# Designing a nanobody against a winged helix domain

The target is a winged helix DNA-binding domain-containing protein from Actinomycetes.

Target sequence: MGSDARFDESIHAPTRLRLCALLRPVDYAEFSTITATLAVSEANLSKTIKNLVDLGYVATSKETSPDRPDSRRRTNVSLTGRGRLAFDRHLAALQDLADSSRVDAIPTAPPPVP

Starting nanobody (both chains are numbered sequentially): QVQLQESGGGLVQAGGSLRLSCAASGSTDSIDIMGWYRQAPGKEREFVATIVNERFTDYADSVKGRFTISRDNAKNTVYLQMNSLKPEDTAVYYCAVAGYGNIRDPETYPYWGQGTQVTVSS

Backbone model:
Amino acid sequence: MGSDARFDESIHAPTRLRLCALLRPVDYAEFSTITATLAVSEANLSKTIKNLVDLGYVATSKETSPDRPDSRRRTNVSLTGRGRLAFDRHLAALQDLADSSRVDAIPTAPPPVP
Amino acid sequence: QVQLQESGGGLVQAGGSLRLSCAASGSTDSIDIMGWYRQAPGKEREFVATIVNERFTDYADSVKGRFTISRDNAKNTVYLQMNSLKPEDTAVYYCAVAGYGNIRDPETYPYWGQGTQVTVSS
């Protein structure tokens, strides 16, 4: 199923958008990999992940064993199906905006006679 | 509203195998997380295995290498293949499903099955 364009303000914030884009092509990513890739603080990423979880867009796997007190470093993060759909619809809306902003787009010409 | 029906539990000797199934019905459109928890008498319910979509899987350390989780999205069904069973695997196994959240936190799951008994004799 293709995506209907639907701009989603909740994922358009820079870090949220970049996180969704990072997660979209993979099954999951580790927290430490995300912080390094996006060059964001652990606190910023943790808040961003929590916001996306609260929206229903993200699932996490957090290990809380006694010999690993920093659970954020052992966290895997994944988009849910709802999150993937919302992101795809958002990208489609951005593409529509980009298309409508093009000046002098060539009108459709009649097909050439063979 | 999601209804869950587990099957496949039973009595098996140590070293044996069982395959659990859990079929989800009802409003399943937003069910991305399907998993298994277990509870032995007198113990807390513990995480066993979870699958997100069809690819992201996570397992409790105690079952890694012996248990395999899989799902069939066309049937809205999750499976748990349990090999090399040990007496300490004896428990009621519960299917749980959710749309999002921390897959290792039982509070993530709004929907639970009634459970299926697995008993491993020595």
């Amino acid at each position: 199923m293709g995506s209907d364009a639907r701009f989603d303000e909740s994922i358009h914030a820079p870090t949220r958008l970049r996180l969704c884009a990072l997660l979209r092509p993979v099954d999951y990513a580790e927290f430490s990999t995300i912080t390094a890739t996006l060059a964001v603080s652990e606190a910023n990423l943790s808040k961003t992940i929590k916001n996306l979880v609260d929206l229903g867009y993200v699932a996490t796997s957090k290990e809380t064993s006694p010999d690993r007190p920093d659970s954020r470093r052992r966290t895997n993060v994944s988009l849910t199906g709802r999150g993937r759909l919302a992101f795809d619809r958002h990208l489609a809306a951005l593409q529509d905006l980009a298309d409508s902003s093009r000046v002098d787009a060539i009108p459709t010409a009649p097909p050439p006679v063979p | 509203q999601v209804q869950l029906q587990e099957s496949g539990g039973g009595l098996v000797q140590a070293g044996g195998s069982l395959r659990l199934s859990c079929a989800a019905s009802g409003s399943t459109d937003s069910i991305d997380i399907m998993g298994w928890y277990r509870q032995a008498p007198g113990k807390e319910r513990e995480f066993v295995a979870t699958i997100v979509n069809e690819r992201f899987t996570d397992y409790a350390d105690s079952v890694k290498g012996r248990f395999t989780i899989s799902r069939d999205n066309a049937k809205n069904t999750v499976y748990l293949q349990m090999n090399s069973l040990k007496p300490e695997d004896t428990a009621v196994y519960y299917c749980a499903v959710a749309g999002y959240g921390n897959i290792r936190d039982p509070e993530t799951y709004p929907y639970w099955g009634q459970g299926t008994q697995v008993t491993v004799s020595s």

Every structure and outcome here comes from computer prediction, and none from an assay.

## CDR3 at the target's strand

What does phenylalanine in place of the binder's Gly101 do?

Result: a large predicted loss. Gly101 forms backbone hydrogen bonds with the target's strand residues Val58 and Thr60, whereas the variant cannot be placed reliably. Such close pairing probably leaves no room for a ring.

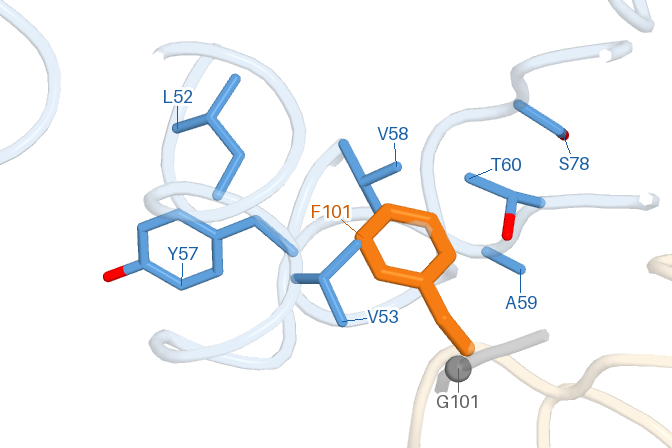
Phenylalanine in place of Gly101, overlaid on the earlier pose near target Val58 and Thr60, with the old side chain gray, the new orange and target residues blue. These views use one predicted model apiece and draw its polar contacts as dashes; only those that persist from model to model count as bonds in the text.

How does glycine in place of the neighbouring Asn102 fare?

Result: it ranks far worse. Asn102 lies against the target's Lys62 and hydrogen-bonds to its backbone. Glycine has no side chain to do this, and the binding position becomes uncertain.

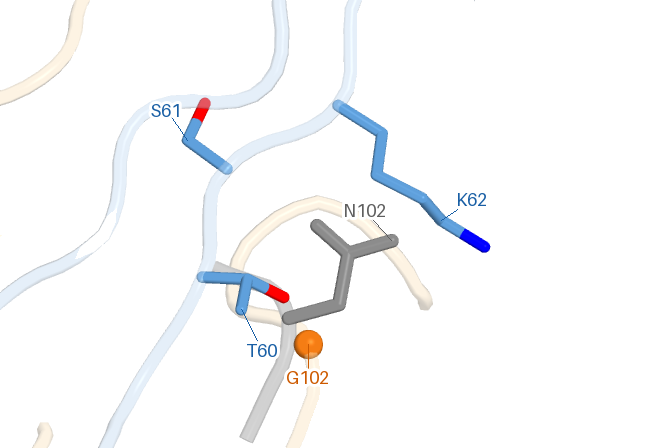
Glycine in place of Asn102, near target Ser61 and Lys62.

## CDR2 at the rim

What about threonine in place of the binder's Asn53?

Result: a predicted gain, making this variant the reference. Asparagine only grazes the target's Leu79 and Gly81, and threonine grazes Thr80 and Gly81. Such faint contacts do not explain the improvement.

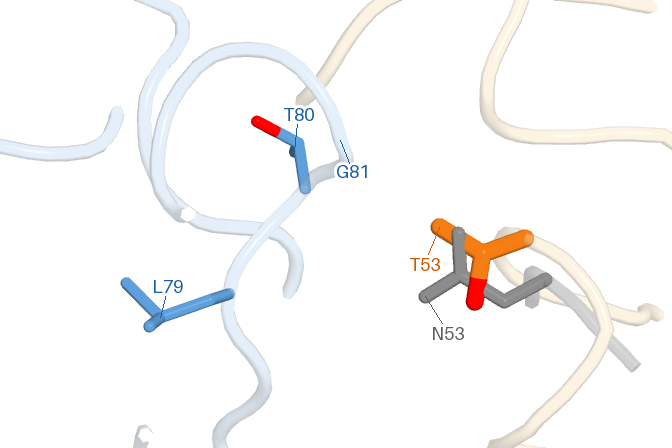
Threonine in place of Asn53, near target Leu79, Thr80 and Gly81.

## CDR3 beside the target's loop

How does tyrosine in place of the binder's Arg104 compare?

Result: the modelled interaction gets much weaker. Arg104 hydrogen-bonds to the target's Ser61 and rests against Glu63, but tyrosine yields no dependable pose. Positive charge may matter beside that acidic residue.

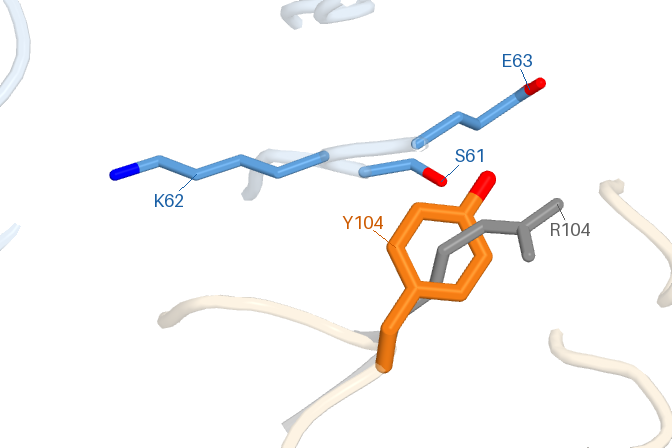
Tyrosine in place of Arg104, overlaid on the earlier pose near target Ser61 and Glu63.

And threonine in place of Arg104?

Result: it is far inferior by the score, again without a reliable pose. Both replacements, one bulky and one small, lack arginine's charge and flexible reach toward the target's Ser61 and Glu63.

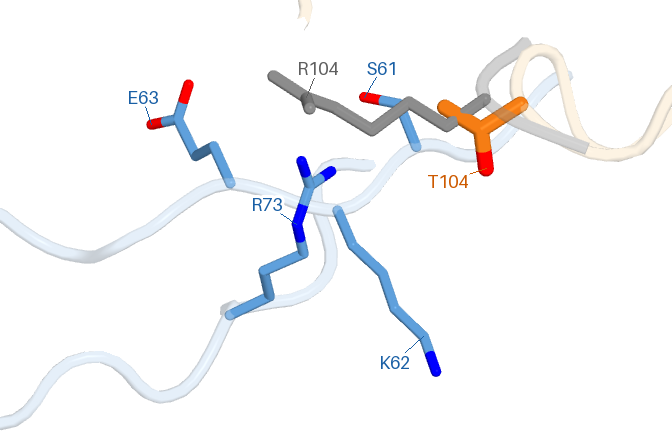
Threonine in place of Arg104, near target Ser61, Glu63 and Arg73.

## CDR1 at the start of a helix

What happens with asparagine in place of the binder's Asp32?

Result: a large predicted loss. Asp32 touches the target's Thr80 and hydrogen-bonds to the backbone of Gly81 and Arg82. Asparagine has a similar shape yet leaves the pose uncertain, suggesting that the helix's exposed backbone amides favor a negative charge.

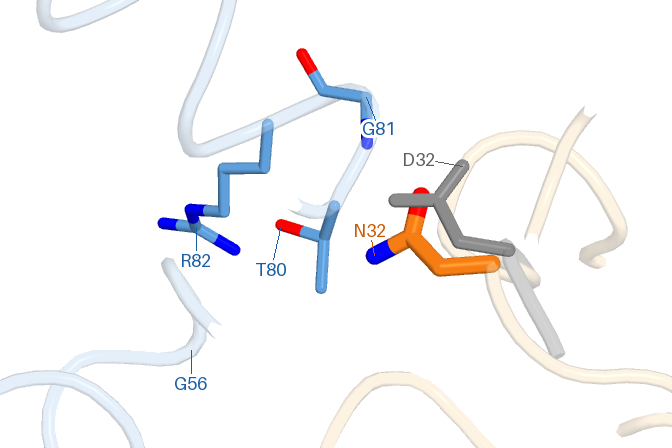
Asparagine in place of Asp32, overlaid on the earlier pose near target Thr80, Gly81 and Arg82.

## Along the CDR3 contact

How does leucine in place of the binder's Ile103 rank?

Result: far worse. Leucine keeps the backbone hydrogen bond to the target's Thr60 and the contact with Ser61, but stops packing against Thr60. The binder's Asn102 also loses its bond to Lys62. Isoleucine's branch near the backbone may help hold this stretch extended.

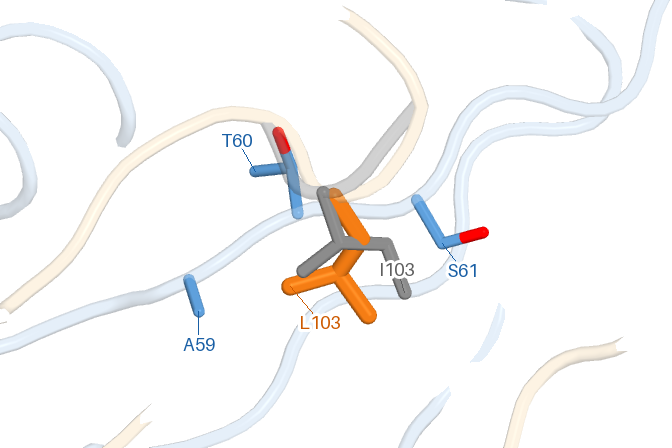
Leucine in place of Ile103, near target Thr60 and Ser61.

What does leucine in place of the binder's Gly101 do?

Result: the modelled interaction gets much weaker. No trustworthy pose replaces glycine's pairing with the target's Val58 and Thr60. As with phenylalanine, crowding is a likely cause.

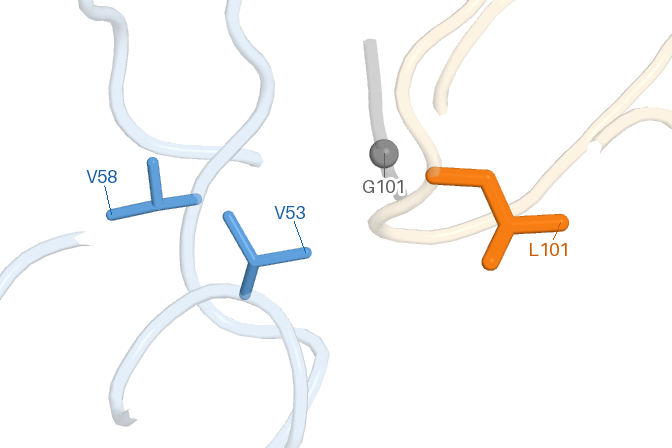
Leucine in place of Gly101, overlaid on the earlier pose near target Val53 and Val58.

How does glycine in place of Asn102 fare now that the binder carries Thr53?

Result: again a large predicted loss. The side chain that holds the target's Lys62 is gone, and the complex has no convincing arrangement.

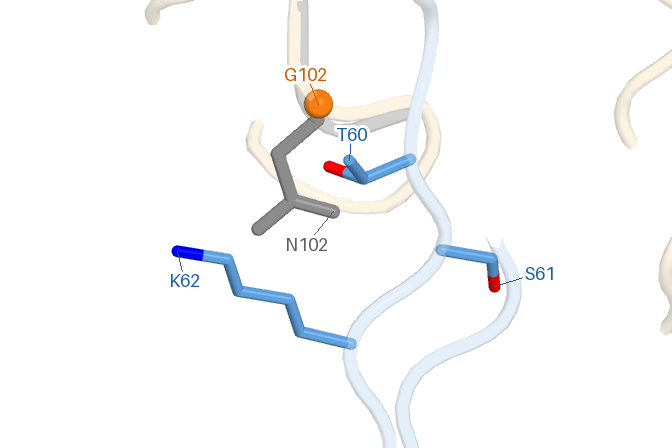
Glycine in place of Asn102, overlaid on the earlier pose near target Ser61 and Lys62.

What about serine in place of the binder's Tyr100?

Result: it is superior by the score and becomes the reference. Tyrosine lies against the target's Val53 and Gly56. Serine keeps the Gly56 contact and hydrogen-bonds to the Val53 backbone, while the binder's Asp32 gains packing against Gly81. A small polar residue may allow a closer fit.

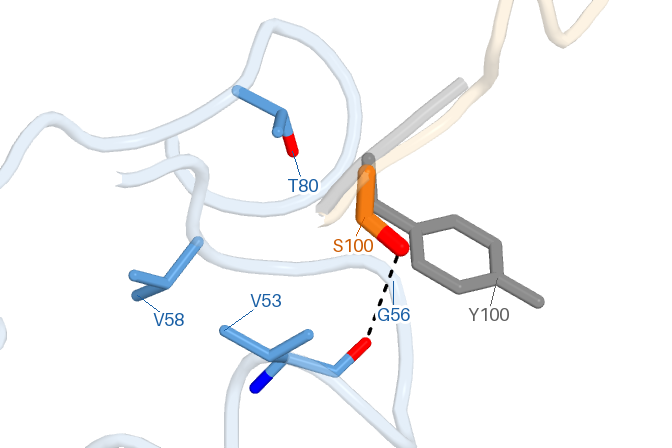
Serine in place of Tyr100, near target Val53 and Gly56.

With Ser100 present, how does leucine in place of Ile103 compare?

Result: it ranks worse, though by less than before. The backbone bond to the target's Thr60 again survives, while packing against Thr60 and the bond from the binder's Asn102 to Lys62 disappear.

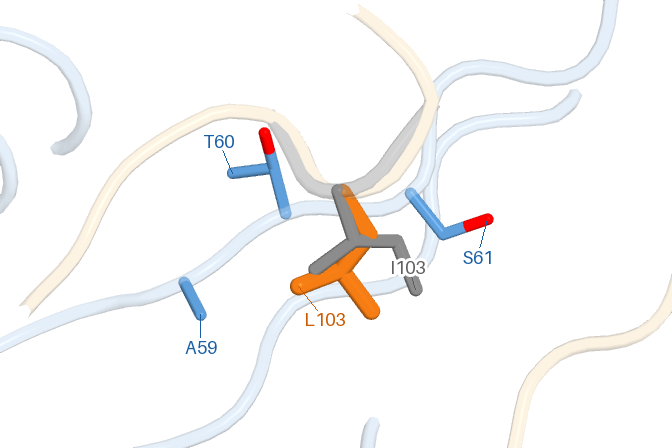
Leucine in place of Ile103, near target Ala59, Thr60 and Ser61.

What happens with tyrosine in place of the binder's Asn102?

Result: the modelled interaction gets stronger, and this variant is the new reference. Tyrosine gives up the hydrogen bond to the target's Lys62 but spreads across Val53, Thr60, Lys62 and Thr64.

The pose shifts, bringing the binder's Phe56 against Thr60 and restoring Gly101's backbone bond to Val58. The binder's Asp32 loses its Gly81 packing and Arg82 bond, and its Arg55 loses a salt bridge to the target's Asp27. Broader central packing apparently outweighs these costs.

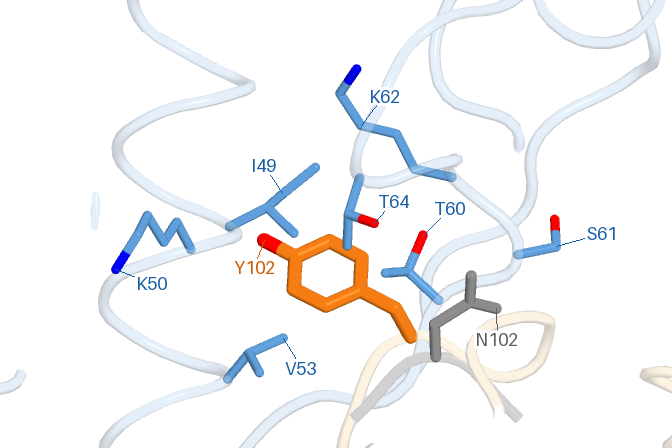
Tyrosine in place of Asn102, near target Val53, Thr60, Lys62 and Thr64.

What does glycine in place of this Tyr102 do?

Result: a large predicted loss. Glycine only brushes the target's Thr60, and the pose shifts, pulling the binder's Phe56 off that residue. The Arg82 bond and Asp27 salt bridge return, and the binder's Asp58 bonds to the target's Ser61, but these evidently cannot replace the ring.

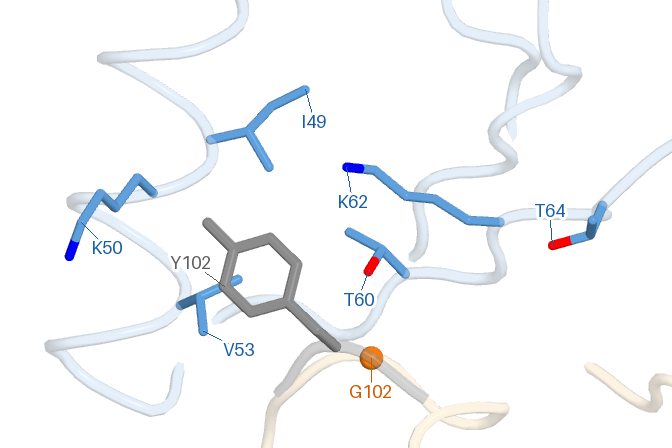
Glycine in place of Tyr102, near target Val53, Thr60, Lys62 and Thr64.

## The CDR2 face and neighbouring CDR3

How does isoleucine in place of the binder's Phe56 fare?

Result: it is far inferior by the score. Phenylalanine covers the target's Tyr28, Thr60, Asn76 and Ser78, while isoleucine reaches only Asp27 and Tyr28. This patch seems to need a broad, flat side chain.

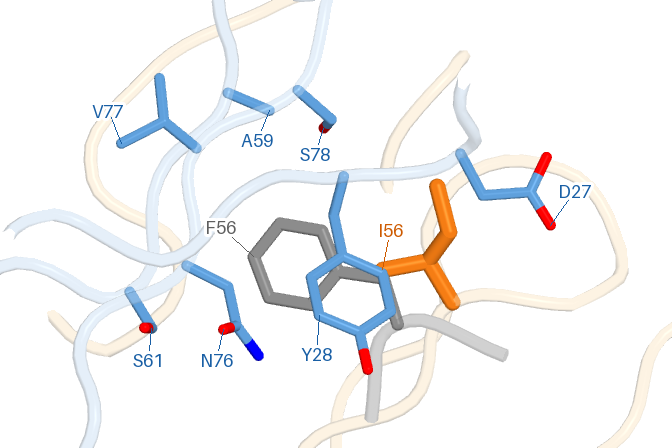
Isoleucine in place of Phe56, near target Asp27, Tyr28, Asn76 and Ser78.

What about histidine in place of the binder's Tyr102?

Result: it ranks far worse. Histidine trades tyrosine's wide packing for a hydrogen bond to the target's Thr60. In the shifted pose, the binder's Asp32 and Thr53 gain contacts around target residues 80 to 82, but Phe56 and Ile103 stop packing on Thr60, and Gly101 loses its Val58 bond. The smaller, more polar ring probably fills the site poorly.

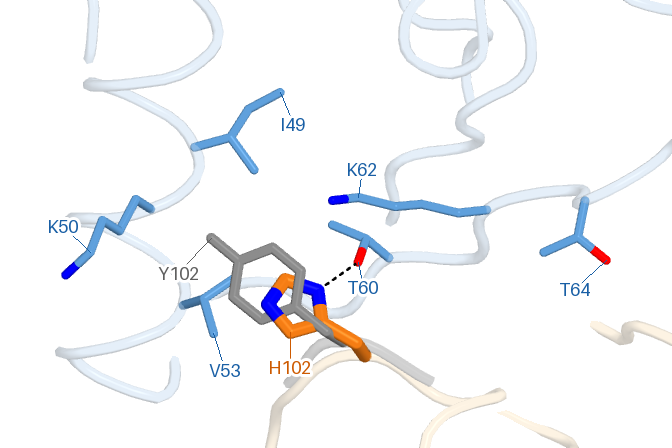
Histidine in place of Tyr102, near target Val53, Thr60, Lys62 and Thr64.

How does phenylalanine in place of the binder's Tyr59 compare?

Result: it ranks about the same, and the reference keeps tyrosine. This CDR2 residue only skims the target's Arg73, and phenylalanine makes no consistent contact, so the hydroxyl seems to matter little.

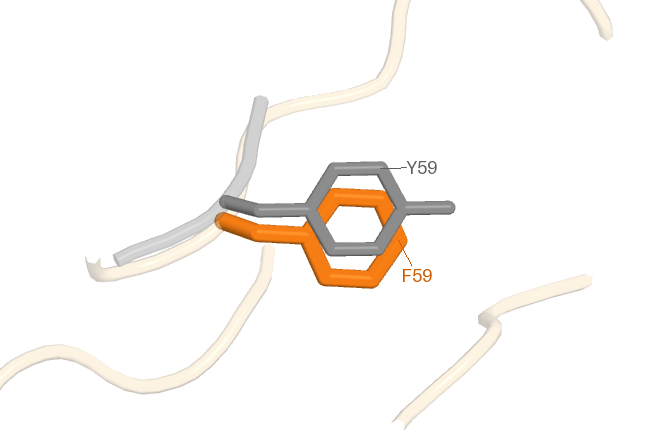
Phenylalanine in place of Tyr59, with no target residue close enough to draw.

## CDR3 and CDR1 against the strand

What does proline in place of the binder's Ile103 do?

Result: the modelled interaction gets much weaker. Ile103 packs against the target's Thr60 and Ser61 and pairs with the Thr60 backbone, whereas the variant finds no reliable pose. Proline lacks an amide hydrogen and restricts the chain, and either could disrupt that pairing.

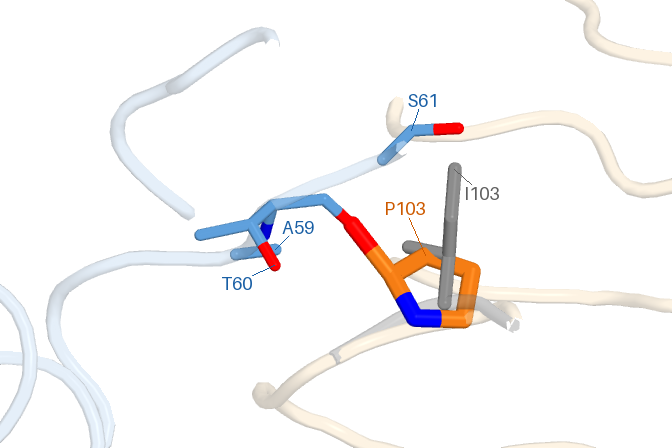
Proline in place of Ile103, near target Thr60 and Ser61.

What happens with leucine in place of the binder's Ile33?

Result: a predicted loss. Both residues touch the target's Ala59, but with leucine the binder's Phe56 loses contact with Thr60. The different branching may disturb neighbouring packing.

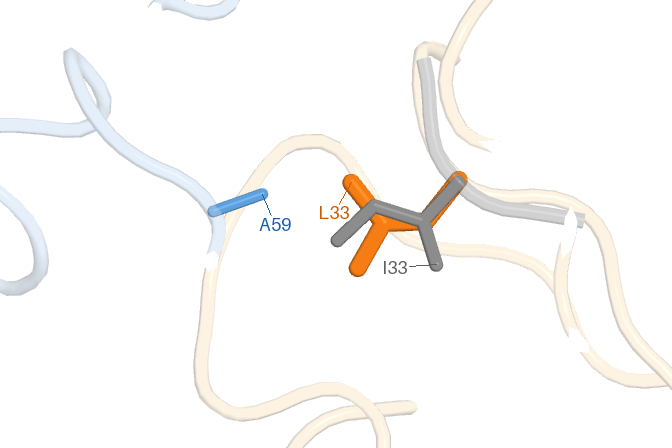
Leucine in place of Ile33, near target Ala59.

## What this target wants from a binder

The best design carries three mutations, giving Thr53, Ser100 and Tyr102. It ranks far better than the start, and its interface is predicted with confidence.

Final sequence: QVQLQESGGGLVQAGGSLRLSCAASGSTDSIDIMGWYRQAPGKEREFVATIVTERFTDYADSVKGRFTISRDNAKNTVYLQMNSLKPEDTAVYYCAVAGSGYIRDPETYPYWGQGTQVTVSS

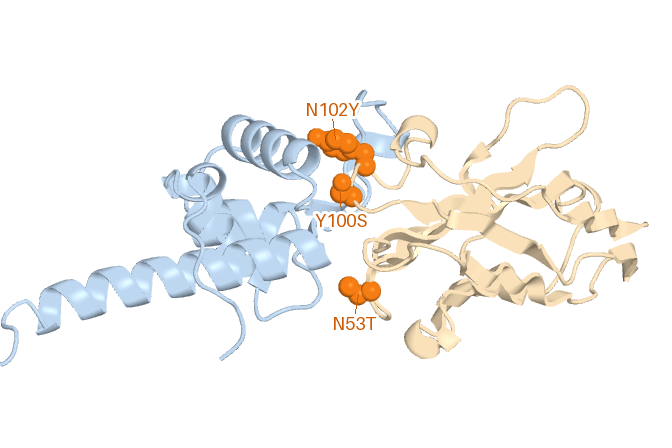
The final complex, with the target pale blue, the binder pale orange and the side chains that differ from the start as orange spheres.

The predictions favor backbone pairing between CDR3 and the target's Val58 and Thr60, through glycine at binder position 101 and isoleucine at 103. Between them, Tyr102 covers the target's Val53, Thr60, Lys62 and Thr64. A second aromatic residue, the binder's Phe56, covers Tyr28, Thr60, Asn76 and Ser78, while its Ile33 and Val52 rest on Ala59.

Around this core, the predictions favor the binder's negative Asp32 beside the target's Gly81, and its positive Arg104, which forms a salt bridge with Glu63 despite the like charge of nearby Arg73. That target arginine pairs with the binder's framework Asp61. Small polar residues suit binder positions 53 and 100, although Ser100's bond to the target's Val53 does not persist in the final model.

In the binder, the predictions argue against bulk at 101, glycine or histidine at 102, leucine or proline at 103, isoleucine at 56, leucine at 33, and removing the charge at 32 or 104.